Minibinder edits against a ClpX-type zinc-binding domain protein

The target was a protein from Chloroflexota that contains a ClpX-type zinc-binding domain. The sequence used may represent only part of the full protein.

Target sequence: MTNKKRLRGIFLCSFCNKNRDQVQRLIAGPNVFICDECIGLFSHRSSEELEAVNARARRKAPRSIYQCSFCGKKESQVPRFFVGPGEVHICGECIALCCEIIDEESYFPPSQ

Starting binder, 89 residues: NKFKERRFIRKLFKLYNKRMDAIEEGDYEKVLEIMQKVVEIDKKRKFSDSKEMYAEAVKDYILELIDQNKIEEAEKVYKDYEEFMKSVQ

Predicted complex (target, then binder):
Amino acid sequence: MTNKKRLRGIFLCSFCNKNRDQVQRLIAGPNVFICDECIGLFSHRSSEELEAVNARARRKAPRSIYQCSFCGKKESQVPRFFVGPGEVHICGECIALCCEIIDEESYFPPSQ
Amino acid sequence: NKFKERRFIRKLFKLYNKRMDAIEEGDYEKVLEIMQKVVEIDKKRKFSDSKEMYAEAVKDYILELIDQNKIEEAEKVYKDYEEFMKSVQ
Repeated sequence: MTNKKRLRGIFLCSFCNKNRDQVQRLIAGPNVFICDECIGLFSHRSSEELEAVNARARRKAPRSIYQCSFCGKKESQVPRFFVGPGEVHICGECIALCCEIIDEESYFPPSQ
Repeated sequence: NKFKERRFIRKLFKLYNKRMDAIEEGDYEKVLEIMQKVVEIDKKRKFSDSKEMYAEAVKDYILELIDQNKIEEAEKVYKDYEEFMKSVQ
């Protein structure tokens, strides 16, 4: 038998690589994560800033098709789209859902 | 319909966030329960790897049970996995 590891919860923001201890909130999707800092950054970017950031990210990792890593919608199907490092991307609708989840937690904090 | 799609994605987000918490608590059975719900909801969609994620979680739990010398329980987990996967074909 090889070395058996326990299930390990190492969760890093897929966009900035900070771990859960380094951020206030980490939102999970299918095999991807986004922290509150990145959500805030993307939420507040103008269309011009977004275009510049996306162009830079595309040069580092060119793709023929860009899809949201959280919901699967193509870039062409959404009004706002955020190109991340490597294969990771998020659309504006998923950013809005992340904001909603964070806002709900502010009104109904964990029972602890 | 885009309202149904949004509610579906929101539900998946909440399940994945509960999964993250269950993993940190080391609650393997909760992880598997959550992943079964995800697979059932997502079984007709093409962009999610939920069946593969469920299978990986089952493997992790089985290995943990084997490490604890709980072989009978590990066998039951595997049999439950096989039965579930047939049910979501």

The site on the target combined a helical stretch around L97 and E104, strand residues including L26, A28 and F33, the nearby R20, and loop residues such as L7, F11, P30 and C71. The binder faced it mainly through its first helix. All structures and all effects on binding described here were computed, and none was measured. Each round edited the best design so far and was compared with it.

Round 1. The edits were E5M and L63F. Binder E5, in the first helix, had formed a salt bridge with target K73, while L63, in the third, had no stable contact with the target. Predicted binding was essentially unchanged, and the starting design was kept. Neither new side chain engaged the target, and binder Y28 and E64 lost their contacts with target L7 and R6, respectively. These peripheral interactions appeared to contribute little.

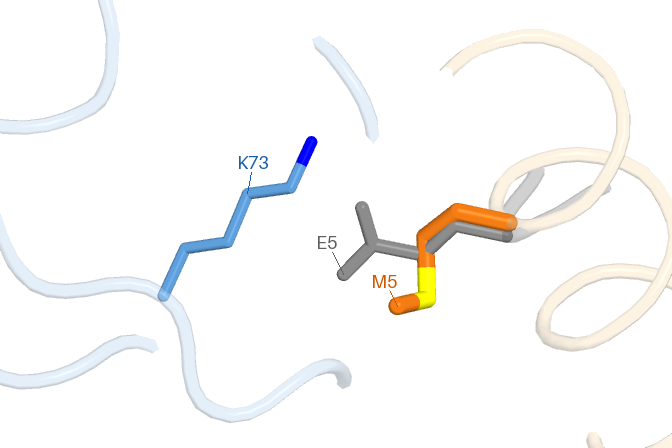
E5M beside target K73, with the old side chain in gray, the new one in orange and the target in blue. These views use one predicted model apiece and draw its polar contacts as dashes; the text goes by what most predictions agree on, which may be fewer bonds.

Round 2. R6Q and E24K altered opposite ends of the first helix. Binder R6 had lain against target L97 and paired with E100, and binder E24 had touched target F11 and formed a salt bridge with R20. Predicted binding was reduced, so both edits were dropped. Binder Q6 made no lasting contact, and K24 still reached target F11 but placed a positive charge beside R20. Either the lost ion pairs or this repulsion could have been responsible.

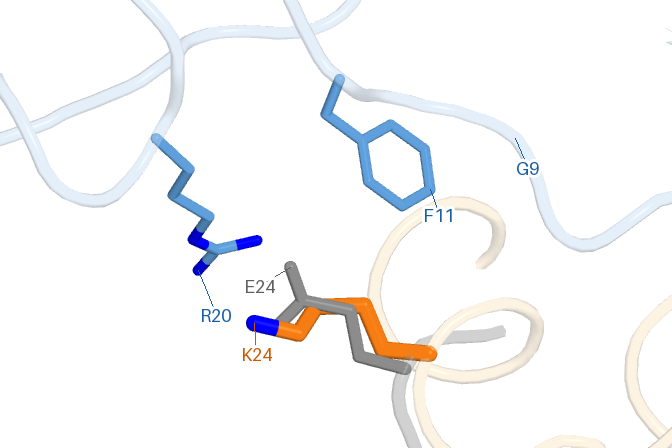
E24K with target G9, F11 and R20.

Round 3. I9L was combined with R45I. Binder I9, in the first helix, had rested on target C71 and L97, and R45, in the second, had only grazed C71. The pair made no appreciable difference to predicted binding and was not adopted. Binder L9 kept the same partners, while I45 had none. The hydrophobic spot at binder position 9 seemed to accept either branched side chain.

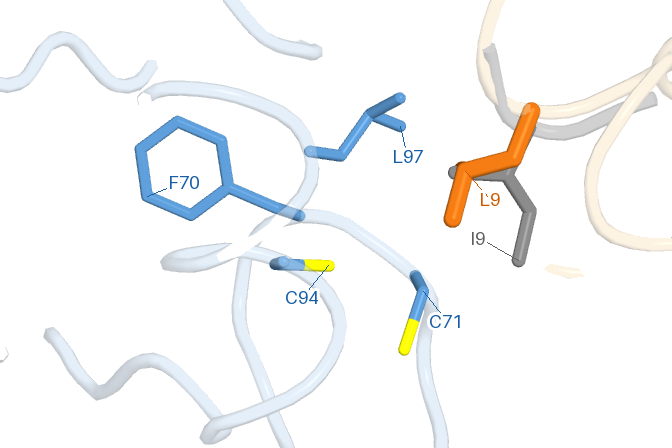
I9L with target F70, C71, C94 and L97.

Round 4. Y16A and E24Y both lay in the first helix. Binder Y16 had covered target A28, G29 and P30, and E24 had contacted target F11 and R20. The edits were predicted to destabilize the complex and were discarded. Binder A16 reached only target A28, and Y24 touched target L7, F11 and R20 without a salt bridge. Uncovering the target's G29 and P30 was a plausible cost, although it could not be separated from the change at binder position 24.

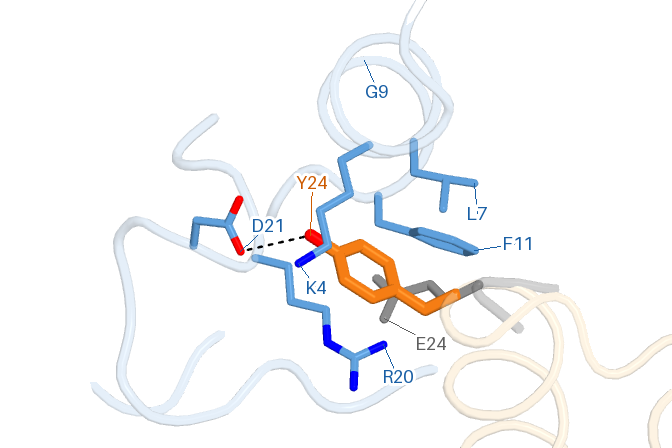
E24Y among target residues including L7, F11 and R20.

Round 5. L32A shortened a side chain in the binder's second helix, and K46G removed one from the following loop. Neither original residue had consistently touched the target. Predicted binding improved, and both edits were carried forward. The new residues made no contact either. Elsewhere, binder F13 gained contact with target I27, while the salt bridges of binder E5 and E64 and a hydrogen bond from Y28 disappeared. The binder may have settled differently, but the contacts did not explain the gain.

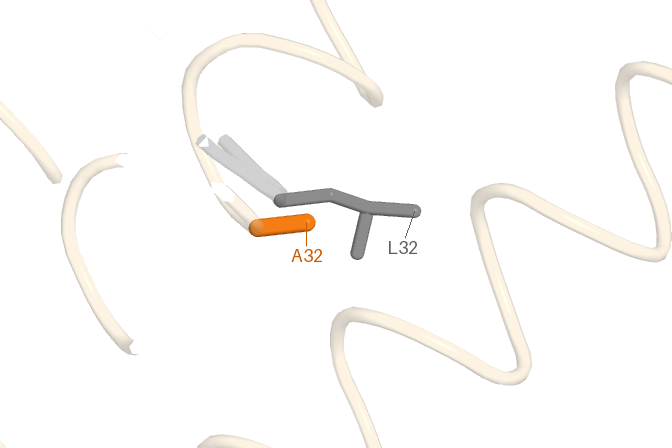
L32A, with no target residue near enough to be drawn.

Round 6. The next pair was M20I and Y28W. Binder M20, in the first helix, had nestled among target F11, R20, L26, A28 and F33, whereas Y28, in the second, had no persistent contact in this design. The combination was expected to hurt binding and was set aside. Binder I20 lost target R20 and L26, and W28 found no partner. A shorter side chain, branched near the backbone, probably filled this pocket less well than flexible methionine.

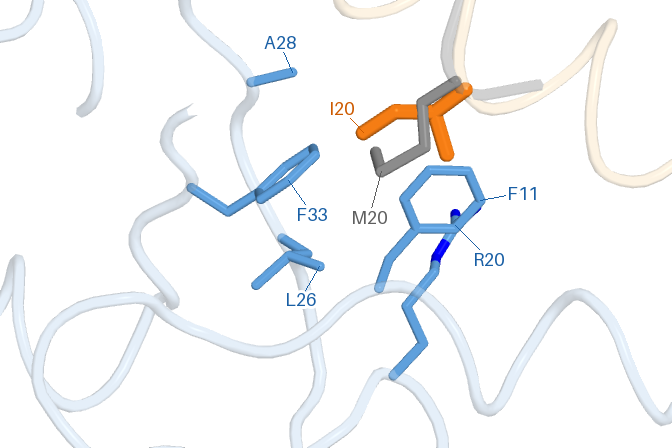
M20I with target F11, R20, L26, A28 and F33.

Round 7. Y16E was paired with M53W. Binder Y16 had lain over target A28, G29 and P30, and M53, in the third helix, had touched target N31. Predicted binding was greatly reduced, and neither edit was kept. Binder E16 retained the tyrosine's partners, W53 reached target P30 as well as N31, and new contacts formed with target R6. Despite these additions, a carboxylate against an uncharged surface may have been costly to strip of water, or the tryptophan may have crowded the loop.

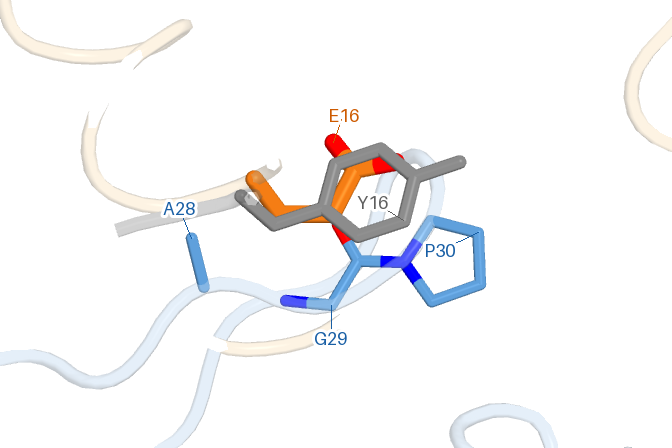
Y16E with target A28, G29 and P30.

Round 8. F13L and E24F were made together in the first helix. Binder F13 had contacted target I27, F70, C94, C98 and I101, and E24 had touched target R8, F11 and R20, pairing with the last. The changes were predicted to destabilize the complex and were not retained. Binder L13 touched target F70 and L97, while F24 met target L7 and F11. Both binder positions 20 and 24 lost contact with target R20. The cost could have arisen there or from the smaller side chain at position 13.

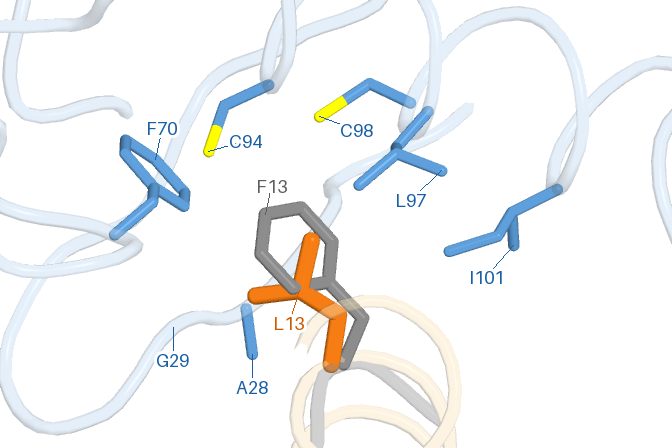
F13L with nearby target residues including F70, C94, L97, C98 and I101.

Round 9. The first helix received R10I and M20F. Binder R10 had rested on target L97 and formed salt bridges with E100 and E104, and M20 had occupied the pocket lined by target F11, L26 and F33. A large reduction in binding was predicted, and the pair was dropped. Binder I10 kept only target L97, and F20 stayed in the pocket but lost target A28. Leaving the target's glutamates without this positive partner probably hurt, and the rigid ring may also have fitted poorly.

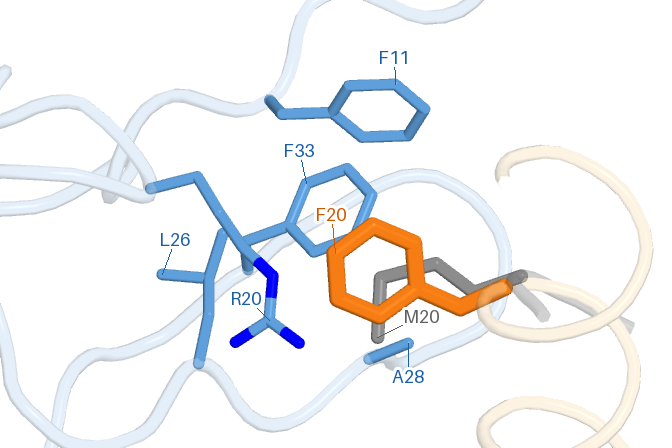
M20F with target F11, R20, L26, A28 and F33.

Round 10. R10K was combined with F47K. Binder R10 had engaged target L97, E100 and E104, while F47, in the loop after the second helix, had leaned on target C71 and G72. These edits were expected to help binding, and both entered the best design so far. Binder K10 preserved the arginine's contacts, including the salt bridges, whereas K47 had no regular partner. Lysine thus seemed adequate for the acidic patch and the phenylalanine dispensable, but the contacts gave no clear reason for the improvement.

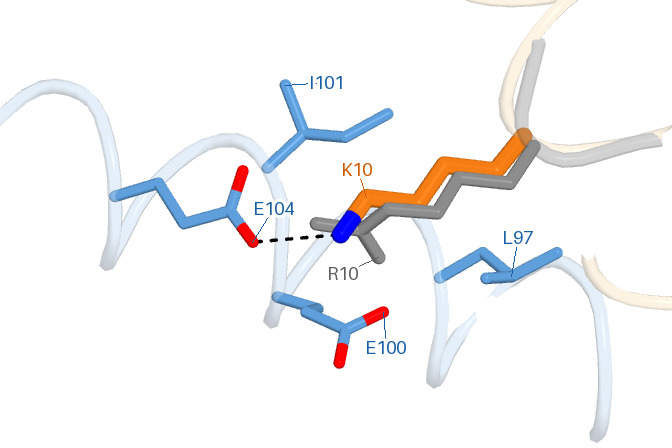
R10K with target L97, E100, I101 and E104.

Round 11. G26E and D27N changed the loop between the binder's first and second helices, where both residues had only brushed target L7. Predicted binding stayed about level, and the edits were left out. The replacements remained just as marginal to the interface, which suggested that this loop had little influence on recognition.

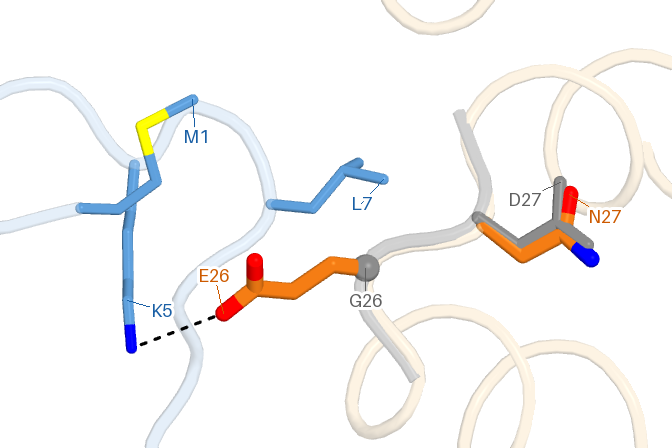
G26E and D27N with target M1, K5 and L7.

Round 12. F13L was tried with N17T, one helical turn away. Binder F13 had contacted target I27, F70, C94, L97, C98 and I101, and N17 had hydrogen-bonded to the backbone of target A28. The pair was predicted to stabilize the complex and was carried forward. Binder L13 touched target F70, L97 and I101, and T17 kept the hydrogen bond. Binder R6 also gained a salt bridge with target E93, and K14 reached target I101. The smaller side chains may have let the helix seat better. Since F13L also appeared in round 8, its partner edit or the surrounding sequence probably mattered.

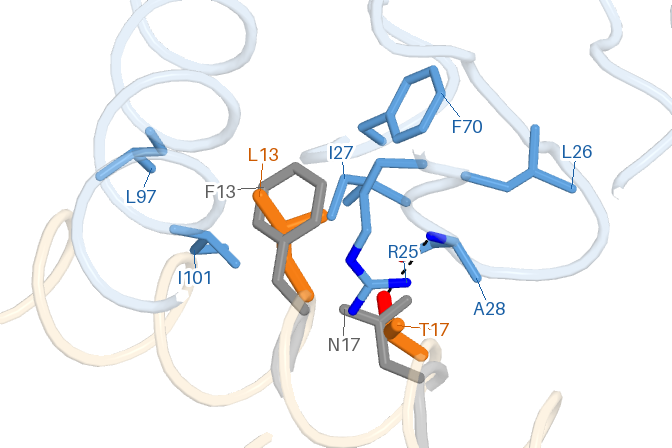
F13L and N17T with target residues including I27, A28, F70, L97 and I101.

Round 13. The edits were R45S and D67N. In the best design so far, binder R45 had hydrogen-bonded to the backbone of target C71, and D67, in the third helix, had paired with target R6. Predicted binding was reduced, so neither edit was adopted. Both interactions vanished, as did the contact of binder Y28 with target L7. Their combined loss may have mattered, but no single one could be blamed.

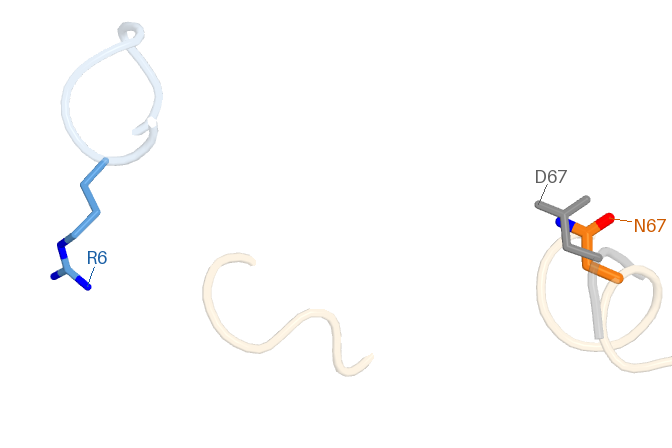
D67N with target R6.

Round 14. N1S was made alongside R45L. Binder N1, at the chain's start, had no stable contact, and R45 had bonded to the backbone of target C71. There was no clear effect on predicted binding, and the edits were not kept. Neither replacement engaged the target, but binder K47 took over the hydrogen bond to C71 and binder E5 again paired with target K73. These contacts may have compensated for the arginine.

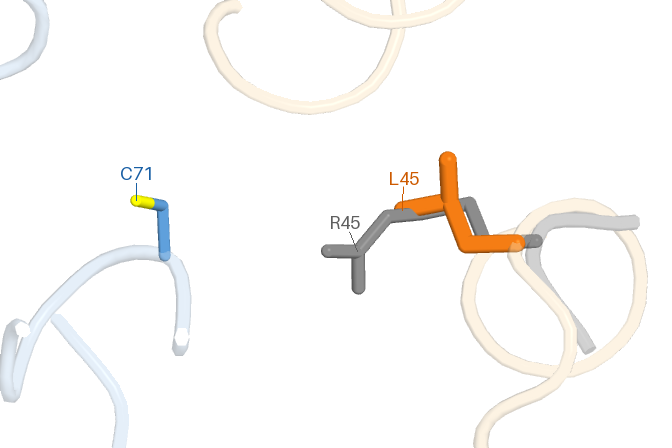
R45L with target C71.

Round 15. Y16K and Y28Q replaced binder tyrosines. Y16 had covered target A28, G29 and P30, and Y28 had touched target L7. The substitutions were expected to hurt binding and were discarded. Binder K16 no longer reached target P30, Q28 lost target L7, and binder D67 lost its salt bridge. Together with rounds 4 and 7, this suggested that the target's surface around P30 suited a broad, uncharged ring, although position 16 was never changed alone.

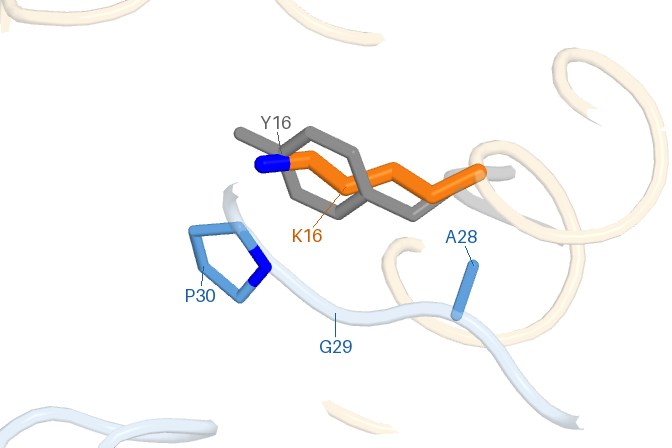
Y16K with target A28, G29 and P30.

Round 16. D21F was paired with E64P. Binder D21, in the first helix, had formed a salt bridge with target R20, and E64, in the third, had lightly touched target R6. Predicted binding was about the same, and the pair was not carried forward. Binder F21 lay against target R20, while P64 made no contact, and binder Y28 and D67 lost theirs. The ring may have replaced the ion pair with packing, while binder E24 still supplied a negative charge.

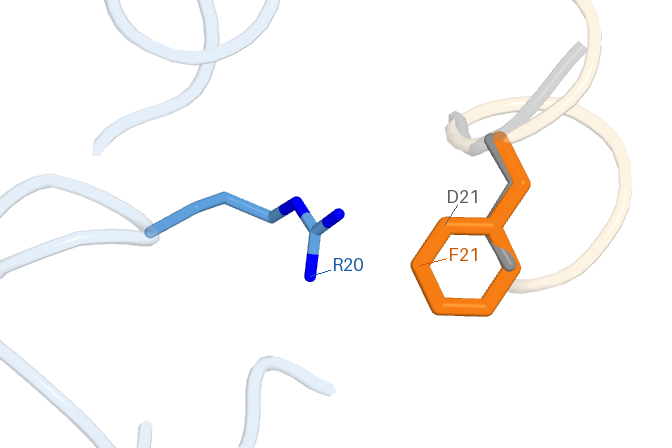
D21F with target R20.

Round 17. E64N and D67E both lay in the third helix. Binder E64 had grazed target R6, and D67 had formed a salt bridge with it. The edits left predicted binding effectively unchanged and were set aside. Neither new residue held target R6, and binder Y28 lost target L7. As in round 16, these contacts seemed expendable, so their loss alone was unlikely to explain round 13.

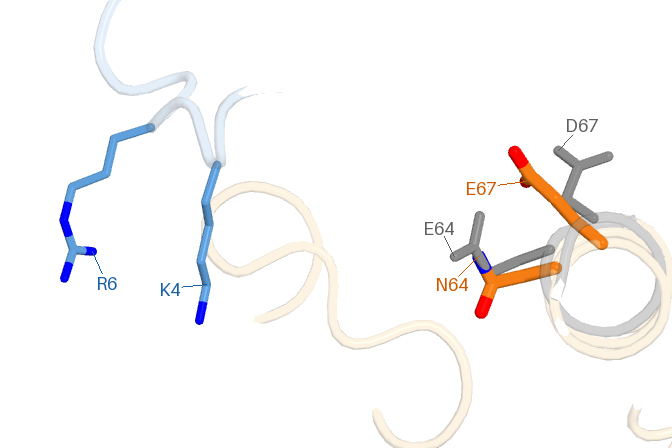
D67E and E64N with target K4 and R6.

Round 18. E24M was combined with I34S. Binder E24 had touched target F11 and paired with R20, while I34, in the second helix, had no lasting contact. No real change in binding was predicted, and the edits were not retained. Binder M24 touched target F11 and R20, S34 stayed clear of the target, and binder D21 switched its salt bridge from target R20 to R25. A flexible neutral chain apparently could substitute for the glutamate, so charge loss alone probably did not explain rounds 4 and 8.

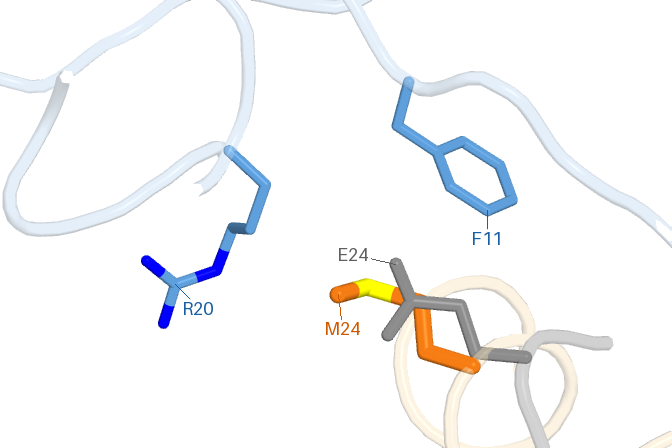
E24M with target F11 and R20.

The best design overall came from round 12 and carried R10K, F13L, N17T, L32A, K46G and F47K. Its predicted binding was greatly improved over the starting design, and its interface was modelled with confidence.

Final binder: NKFKERRFIKKLLKLYTKRMDAIEEGDYEKVAEIMQKVVEIDKKRGKSDSKEMYAEAVKDYILELIDQNKIEEAEKVYKDYEEFMKSVQ

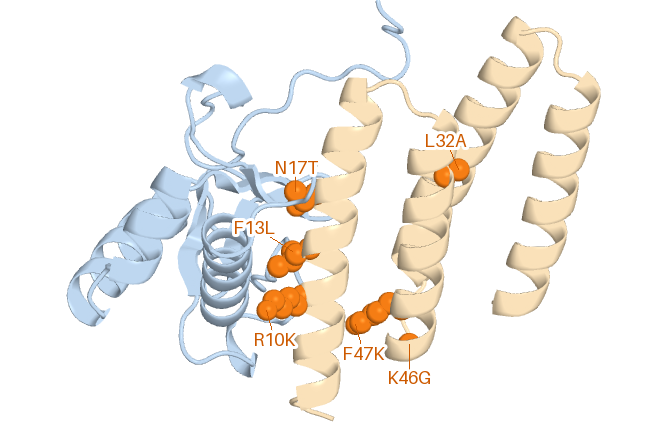
The final complex, with the target in pale blue, the binder in pale orange and side chains differing from the start as orange spheres.

The predictions favored an interface carried by the binder's first helix, though paired edits left individual contributions uncertain. At one end, they favored positive side chains at binder positions 6, 10 and 14, facing target E93, E100 and E104. Beside these, isoleucine or leucine at position 9 suited target C71 and L97. Leucine at 13, against target F70, L97 and I101, was favored together with threonine at 17, which bonded to the target's A28 backbone.

Further along, the predictions favored tyrosine at binder position 16 over target A28, G29 and P30, and methionine at 20 among target F11, L26 and F33. Binder I23 covered target L7 and F11. Acids at binder positions 21 and 24 complemented target R20, although phenylalanine at 21 or methionine at 24 was tolerated. Contacts from the other helices were more replaceable.

The predictions argued against designs with neutral residues at binder position 6 or 10, alanine or a charge at 16, isoleucine or phenylalanine at 20, lysine or an aromatic ring at 24, or R45S together with D67N.